# Design review: nanobody variants against PDE-3

The target was the probable 3',5'-cyclic phosphodiesterase PDE-3 of Caenorhabditis elegans, and the binder was a 123-residue nanobody. No design here was made or tested; all structures and binding outcomes were computed.

Target sequence: RYDTRELDTDPDLAETAVWSFPIFQMSRKHPQTILSRLTYNIFQQAELFRIFKVSPIKFFNFFHALEKGYWEIPYHNRIHAADVLHGCYYLSAHPVRSTFLTPKTPDSVLTPPHPHHQHSSIMSQLSTLELMALFTAAAMHDYDHPGRTNAFLVQVEDKKAILYNDRSVLENHHAAESWKLLNKPENHFIENLDPAEMKRFRYLVLEYILATDLKQHFEIIMTFTERLTEIDVQVETDRLLIGKLLIKMADINSPTKPYGLHRQWTDRICEEFYEQGDDERRRGLPITPYMDRGDAQVAKLQDSFIAHVVSPLATAMNECGLLPILPGLDTSELIINMEHNHRKWKEQIELE

Starting binder: QLQLQESGPGLVKPSETLSLTCTVSGGSIQSFSFYWGWIRQPPGKGLEWIGNIYYSGQTYYNPSLENRVTISVDTSKNQFSLKLSSVTAADTAVYYCAREWIDTSNWPHFDVRGQGTLVTVSS

Backbone model:
Amino acid sequence: RYDTRELDTDPDLAETAVWSFPIFQMSRKHPQTILSRLTYNIFQQAELFRIFKVSPIKFFNFFHALEKGYWEIPYHNRIHAADVLHGCYYLSAHPVRSTFLTPKTPDSVLTPPHPHHQHSSIMSQLSTLELMALFTAAAMHDYDHPGRTNAFLVQVEDKKAILYNDRSVLENHHAAESWKLLNKPENHFIENLDPAEMKRFRYLVLEYILATDLKQHFEIIMTFTERLTEIDVQVETDRLLIGKLLIKMADINSPTKPYGLHRQWTDRICEEFYEQGDDERRRGLPITPYMDRGDAQVAKLQDSFIAHVVSPLATAMNECGLLPILPGLDTSELIINMEHNHRKWKEQIELE
Amino acid sequence: QLQLQESGPGLVKPSETLSLTCTVSGGSIQSFSFYWGWIRQPPGKGLEWIGNIYYSGQTYYNPSLENRVTISVDTSKNQFSLKLSSVTAADTAVYYCAREWIDTSNWPHFDVRGQGTLVTVSS
């Protein structure tokens, strides 16, 4: 079904390290396989097949089944999963300027300085098991999403809300169902991990998926900010915290993309919200703010989301040097794009 | 196979409103992946993008025209429409409707286009 030689030489996948990766164009070319193809490319670039002796057959069995289990809904579909995976790869693969990612050893004085200045990537500081867990969690993180919010599921007493006692309902559902899928023998691409690696991999995958619950957003940012001067990449829990920042930034990346990509994600999330609002109306419930298709508030939604959710995370990461800064730029392109997009939404609000 | 067909008056008087409808057949206008757009080509000139609409109703217009343009969608009829107000002779052009796809730039990619309809602005 999949030809690994064709995938290894696909020129479209050669640009995965670009923030403006054309995810929608790629998904048009490969509407049923974009997530599987992208995950393969990233696993290959991180050498995960070789290091963990991953069966390509079981790998594709799992990721294809995972991809098919995403619903055909406007936003929380397989394209979003692929986009978040791409974001995790981009953010981890590029050199960053953070000083706490530089080795803190006295031996650095004994090694001759490089003739040109070099920065470490986050990827070079994480273990290969941690990388595999991050990329796998990104692909899994919204699996079987129904296009409704946690608050809606709680309000209507959905079976998932009851099962998970109203706490991180969707995120627990994504983790549990994708893990059950992985454990099927034909899908079990991690079969060659030893028992300690397996325990660690499961722990990390769960921590990354659960970190995507926006109820945890400010706690994670504050935990990072409070530890900033003491962050040590030799400490496992500090690496986990950094990985959580990566998947969170990737999960809410849309305002940090060029405007063309950002507006497509905006239109998609708005339609999914309107579908929830329609459901709330049919049930005789109050319509959730921003979810009434008869009273579109797109610019106000985006202004609020950028100001209160995206900017706090992106700014915290940028100020400590965790966002890539490409040659020729004074700051991260994520910040440049976010400020541009935020300004456009503010202008639209003023026009009414 | 998806097809788009423009319809509307071929002659419009100056200062009046140009009104065109595009009928989509062979597929649904309710698509997550596409926008529905209008482009025009004045005689002897290149193509000019007018704007587009997502099926939820969200519109995006060429800044040079945005104060005169209204694009709307009627999902029940599988149609979308263009209204261009206060027309002058400069608005004489062949008008096309198209299915659009937008990626990393604001420059649209058209994958299906109608045959076009000439609209003349004349007294």

The site was largely helical. Target residues R263, D267, R268 and E271 formed a charged stretch, joined by Q25, R28 and the loop from E72 to P74. Numbering runs sequentially along each chain, without an antibody scheme, and all substitutions are in the binder.

## 1. W101T and T104L

In CDR3, W101 lay against target Q25 and R28, and T104 against target S20 and L261. According to the prediction, the W101T/T104L candidate bound about as well as the start, which remained the running best.

T101 hydrogen-bonded to target R28, L104 added target P258, and binder D103 gained a salt bridge to R28. These gains may have offset the loss of the large tryptophan ring.

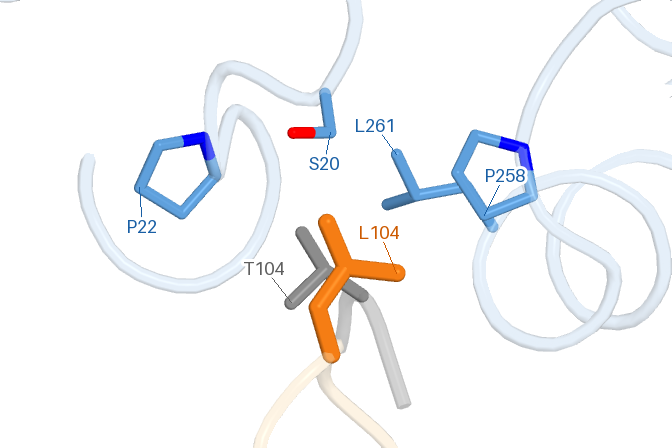
T104L beside target S20, P22, P258 and L261, with the old side chain gray, the new one orange and target residues blue. Only one of the repeated predictions is pictured each time, with dashes for its possible hydrogen bonds; the description keeps to bonds found in a majority of the models.

## 2. S33F

S33F replaced a CDR1 serine that hydrogen-bonded to target R268. With this substitution, the binder's predicted hold loosened sharply.

No reliable pose emerged. Phenylalanine cannot make that side-chain bond, and its bulk probably fitted poorly beside the arginine.

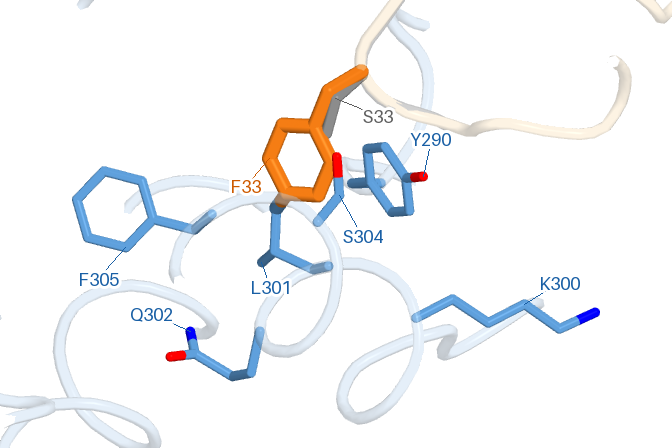
S33F, with the old binder overlaid on the new pose, near target Y290, K300, L301, Q302, S304 and F305.

## 3. S33N and T104K

S33N changed the same partner of target R268, while T104K changed the threonine resting on target S20 and L261. As modelled, this candidate probably bound far less strongly than the running best.

Its placement was too uncertain to assign contacts. Added positive charge may have been unwelcome at an arginine-rich site, but neither substitution was tried alone.

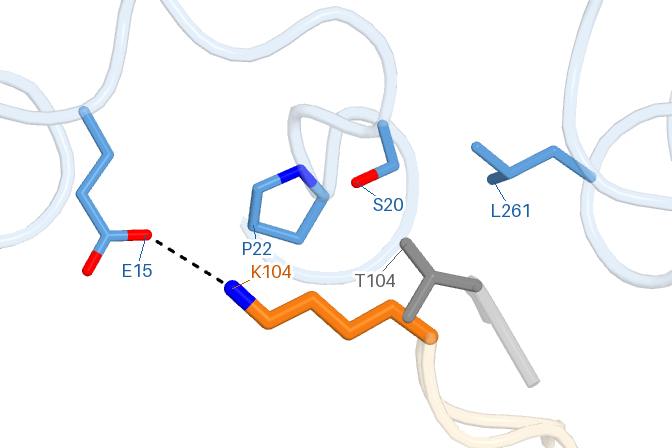
T104K with target E15, S20, P22 and L261.

## 4. Q30R and S33D

In CDR1, Q30 had no consistent target contact, while S33 had its hydrogen bond to target R268. Computed scoring placed Q30R/S33D above the running best, and both substitutions were carried forward.

R30 formed a salt bridge with target E275, and D33 another with target R268. Complementary charges plausibly explained the gain, although the share due to each substitution was unresolved.

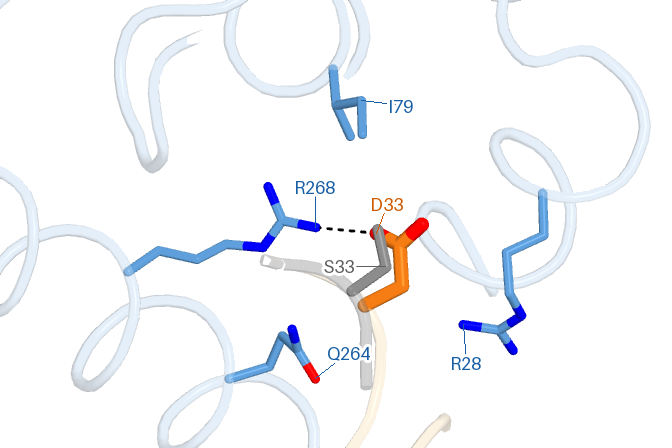
S33D among target R28, I79, Q264 and R268.

## 5. D33S and D103E

D33S removed the charge paired with target R268. D103E lengthened a CDR3 residue that touched target P22 and shared a backbone hydrogen bond with target L261. Binding was expected to be much weaker than the running best's.

The model found no dependable pose. Losing the salt bridge may have contributed, but serine had served in the starting design, so the longer glutamate or the combination was also suspect.

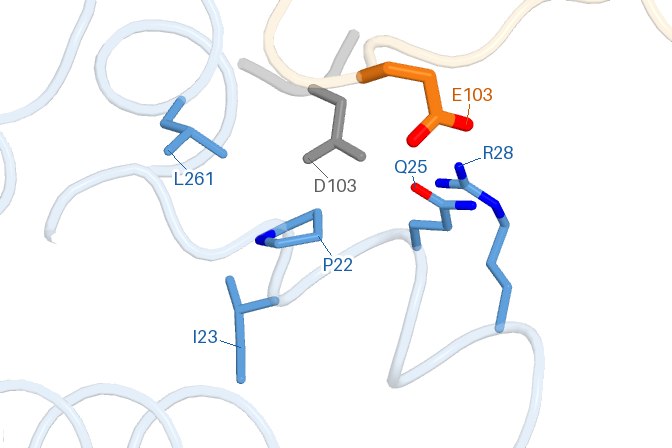
D103E with target P22, I23, Q25, R28 and L261.

## 6. D33S and Y60F

D33S again removed the acid facing target R268. Y60F took the hydroxyl from a CDR2 tyrosine that lay against target R263 and D267 and hydrogen-bonded to the latter. The prediction had this candidate binding far worse than the running best.

Its pose was unreliable. Giving up two polar anchors together was a plausible cause, though their effects could not be separated.

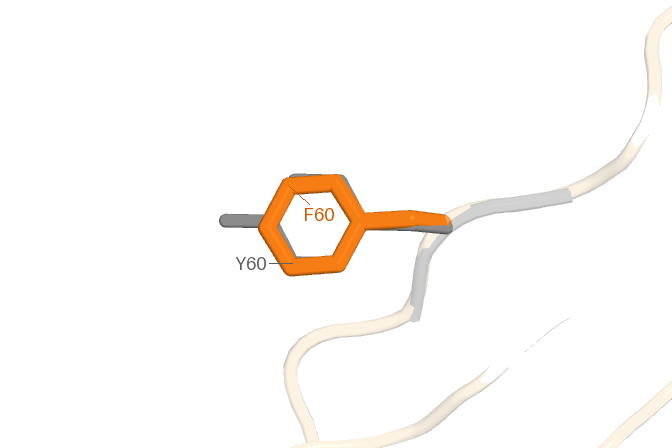
Y60F, with the old binder overlaid on the new pose and no target residue near enough to draw.

## 7. N106G

N106G removed a CDR3 side chain at a position that only grazed target Y259 and G260. The binder's modelled hold tightened greatly, and this candidate became the running best.

G106 itself made only faint contacts. Elsewhere, binder I102 gained a backbone hydrogen bond to target Q264 as binder F32 lost one, and binder Y35 and W101 gained packing on target Q264 and Q25, respectively. Some CDR3 packing on target G260 and P22 disappeared. Glycine's small size and backbone freedom may have let the loop settle more favorably.

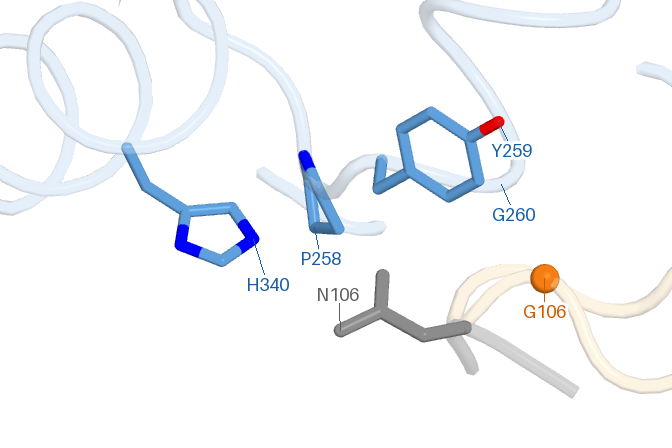
N106G near target P258, Y259, G260 and H340.

## 8. Y35H

Y35, in CDR1, packed against target Q264 and D267 and hydrogen-bonded to D267. The Y35H candidate was predicted to bind less strongly than the running best.

H35 kept the hydrogen bond but lost the packing, suggesting that the larger tyrosine ring mattered as well as its polar tip.

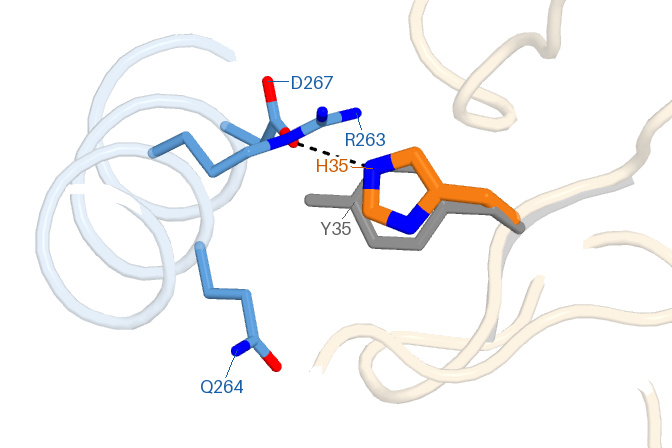
Y35H with target R263, Q264 and D267.

## 9. F32W

F32, in CDR1, rested on target E72, I73 and P74, with its backbone hydrogen-bonded to target R268. Computed scoring put F32W below the running best.

W32 retained the loop contacts but lost the backbone bond, and binder N52 lost its hydrogen bond to target R263. The bigger ring may have shifted the binder. The intermittent salt bridge from binder R30 to target E275 reappeared, evidently without compensating.

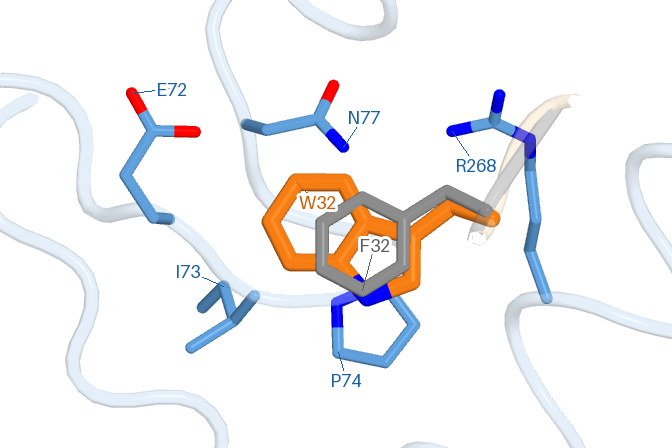
F32W against target E72, I73, P74, N77 and R268.

## 10. N52E

N52E replaced the CDR2 asparagine that hydrogen-bonded to target R263. Expected binding was roughly on par with that of the running best, which was retained.

E52 made a salt bridge with R263, and binder Y35 also packed on that arginine, but binder D33 lost contact with target R28. Accommodating the longer side chain may have cancelled the benefit of its charge.

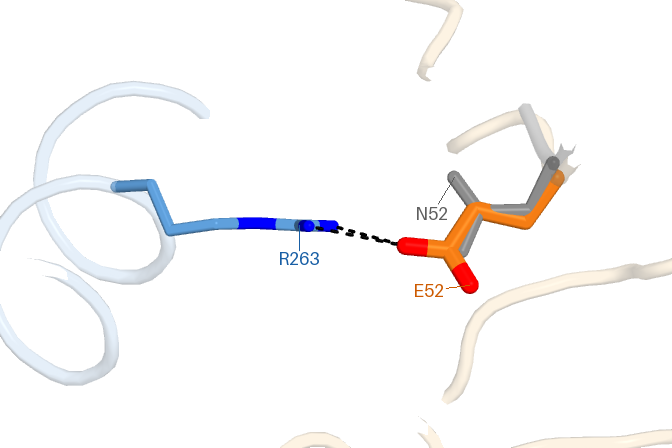
N52E beside target R263.

## 11. N52D

N52D exchanged the same partner of target R263 for an acid of nearly equal size. According to the prediction, this candidate bound better than the running best, and it took that place.

D52 formed the salt bridge and binder Y35 again packed on R263, this time with no contact lost. Aspartate apparently delivered the charge at a more suitable reach than glutamate.

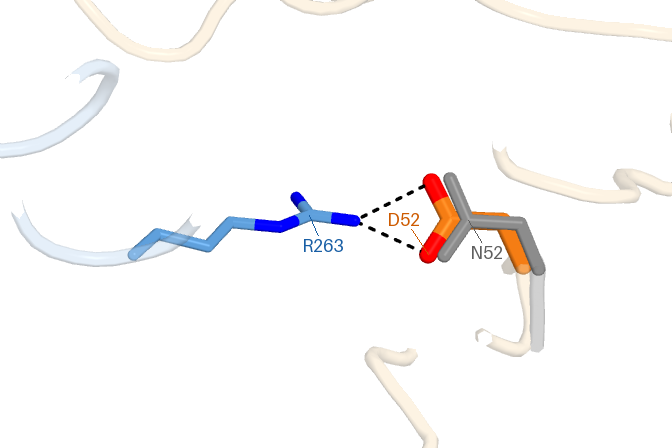
N52D beside target R263.

## 12. Q58K

Q58, in CDR2, lay against target D267. With Q58K, the predicted hold was essentially unchanged, and the running best stood.

K58 only brushed target D267 and Q348, while binder Y54 added packing on target R268. No salt bridge formed at the lysine, which may explain why a nearby opposite charge brought no benefit.

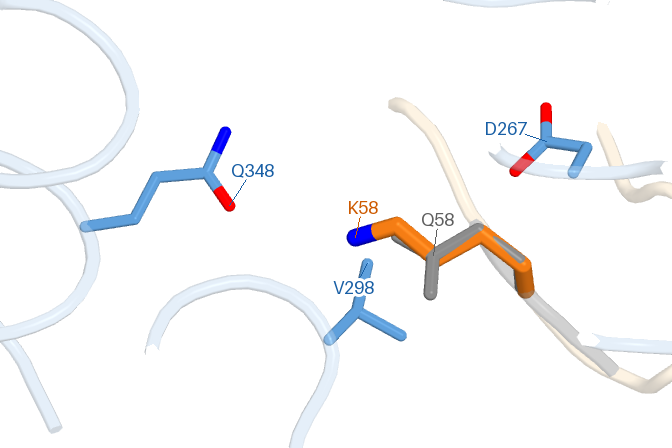
Q58K near target D267, V298 and Q348.

## 13. Y54E and T104L

Y54, in CDR2, packed against target D267. Binder T104 now touched target P22 and L261 and shared a backbone hydrogen bond with target G260. As modelled, Y54E/T104L probably bound far less strongly than the running best.

No trustworthy pose resulted. Replacing an aromatic ring with an acid beside D267 was the likelier cause, since T104L had been tolerated in candidate 1, albeit in a different background.

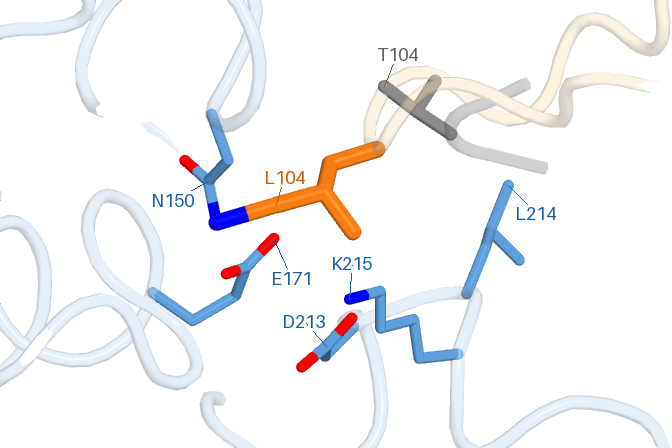
T104L, with the old binder overlaid on the new pose, near target N150, E171, D213, L214 and K215.

## 14. F32Y and S105F

Binder F32 sat on the target's E72 to P74 loop, while S105, in CDR3, skimmed target Y259 and G260. Computed scoring placed F32Y/S105F below the running best.

Y32 kept the old contacts and added a hydrogen bond to the backbone of target E72, and F105 packed on target P258. Binder T104 traded target P22 for S20. These contacts did not explain the decline.

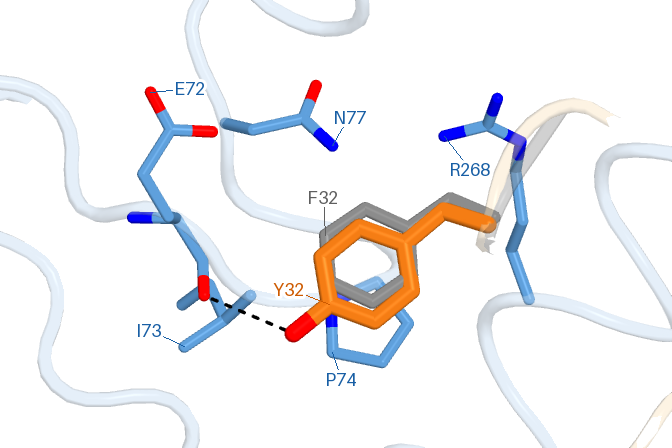
F32Y against target E72, I73, P74, N77 and R268.

## The best design and what the target favors

Candidate 11 was best overall. It carried Q30R, S33D, N52D and N106G and was predicted to bind far better than the start, with a confidently modelled interface.

Final binder: QLQLQESGPGLVKPSETLSLTCTVSGGSIRSFDFYWGWIRQPPGKGLEWIGDIYYSGQTYYNPSLENRVTISVDTSKNQFSLKLSSVTAADTAVYYCAREWIDTSGWPHFDVRGQGTLVTVSS

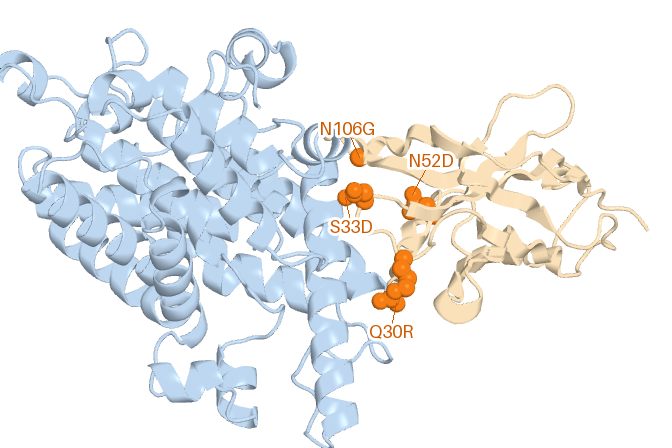
The final complex, with the target pale blue, the binder pale orange and side chains differing from the start as orange spheres.

The predictions favored short acids at binder positions 33 and 52, facing target R268 and R263. The evidence was cleaner for D52, because D33 arrived with R30, whose own salt bridge was absent from the final interface. Glycine was strongly favored over asparagine at binder position 106.

Binder aromatics supplied much of the packing: F32 on the target's E72 to P74 loop, Y35, Y54 and Y60 around target D267, and F34 and W101 on target R28. The predictions argued against phenylalanine at binder position 33, tryptophan at 32 and histidine at 35. Less directly, they cautioned against an acid at 54 or losing the hydroxyl at 60.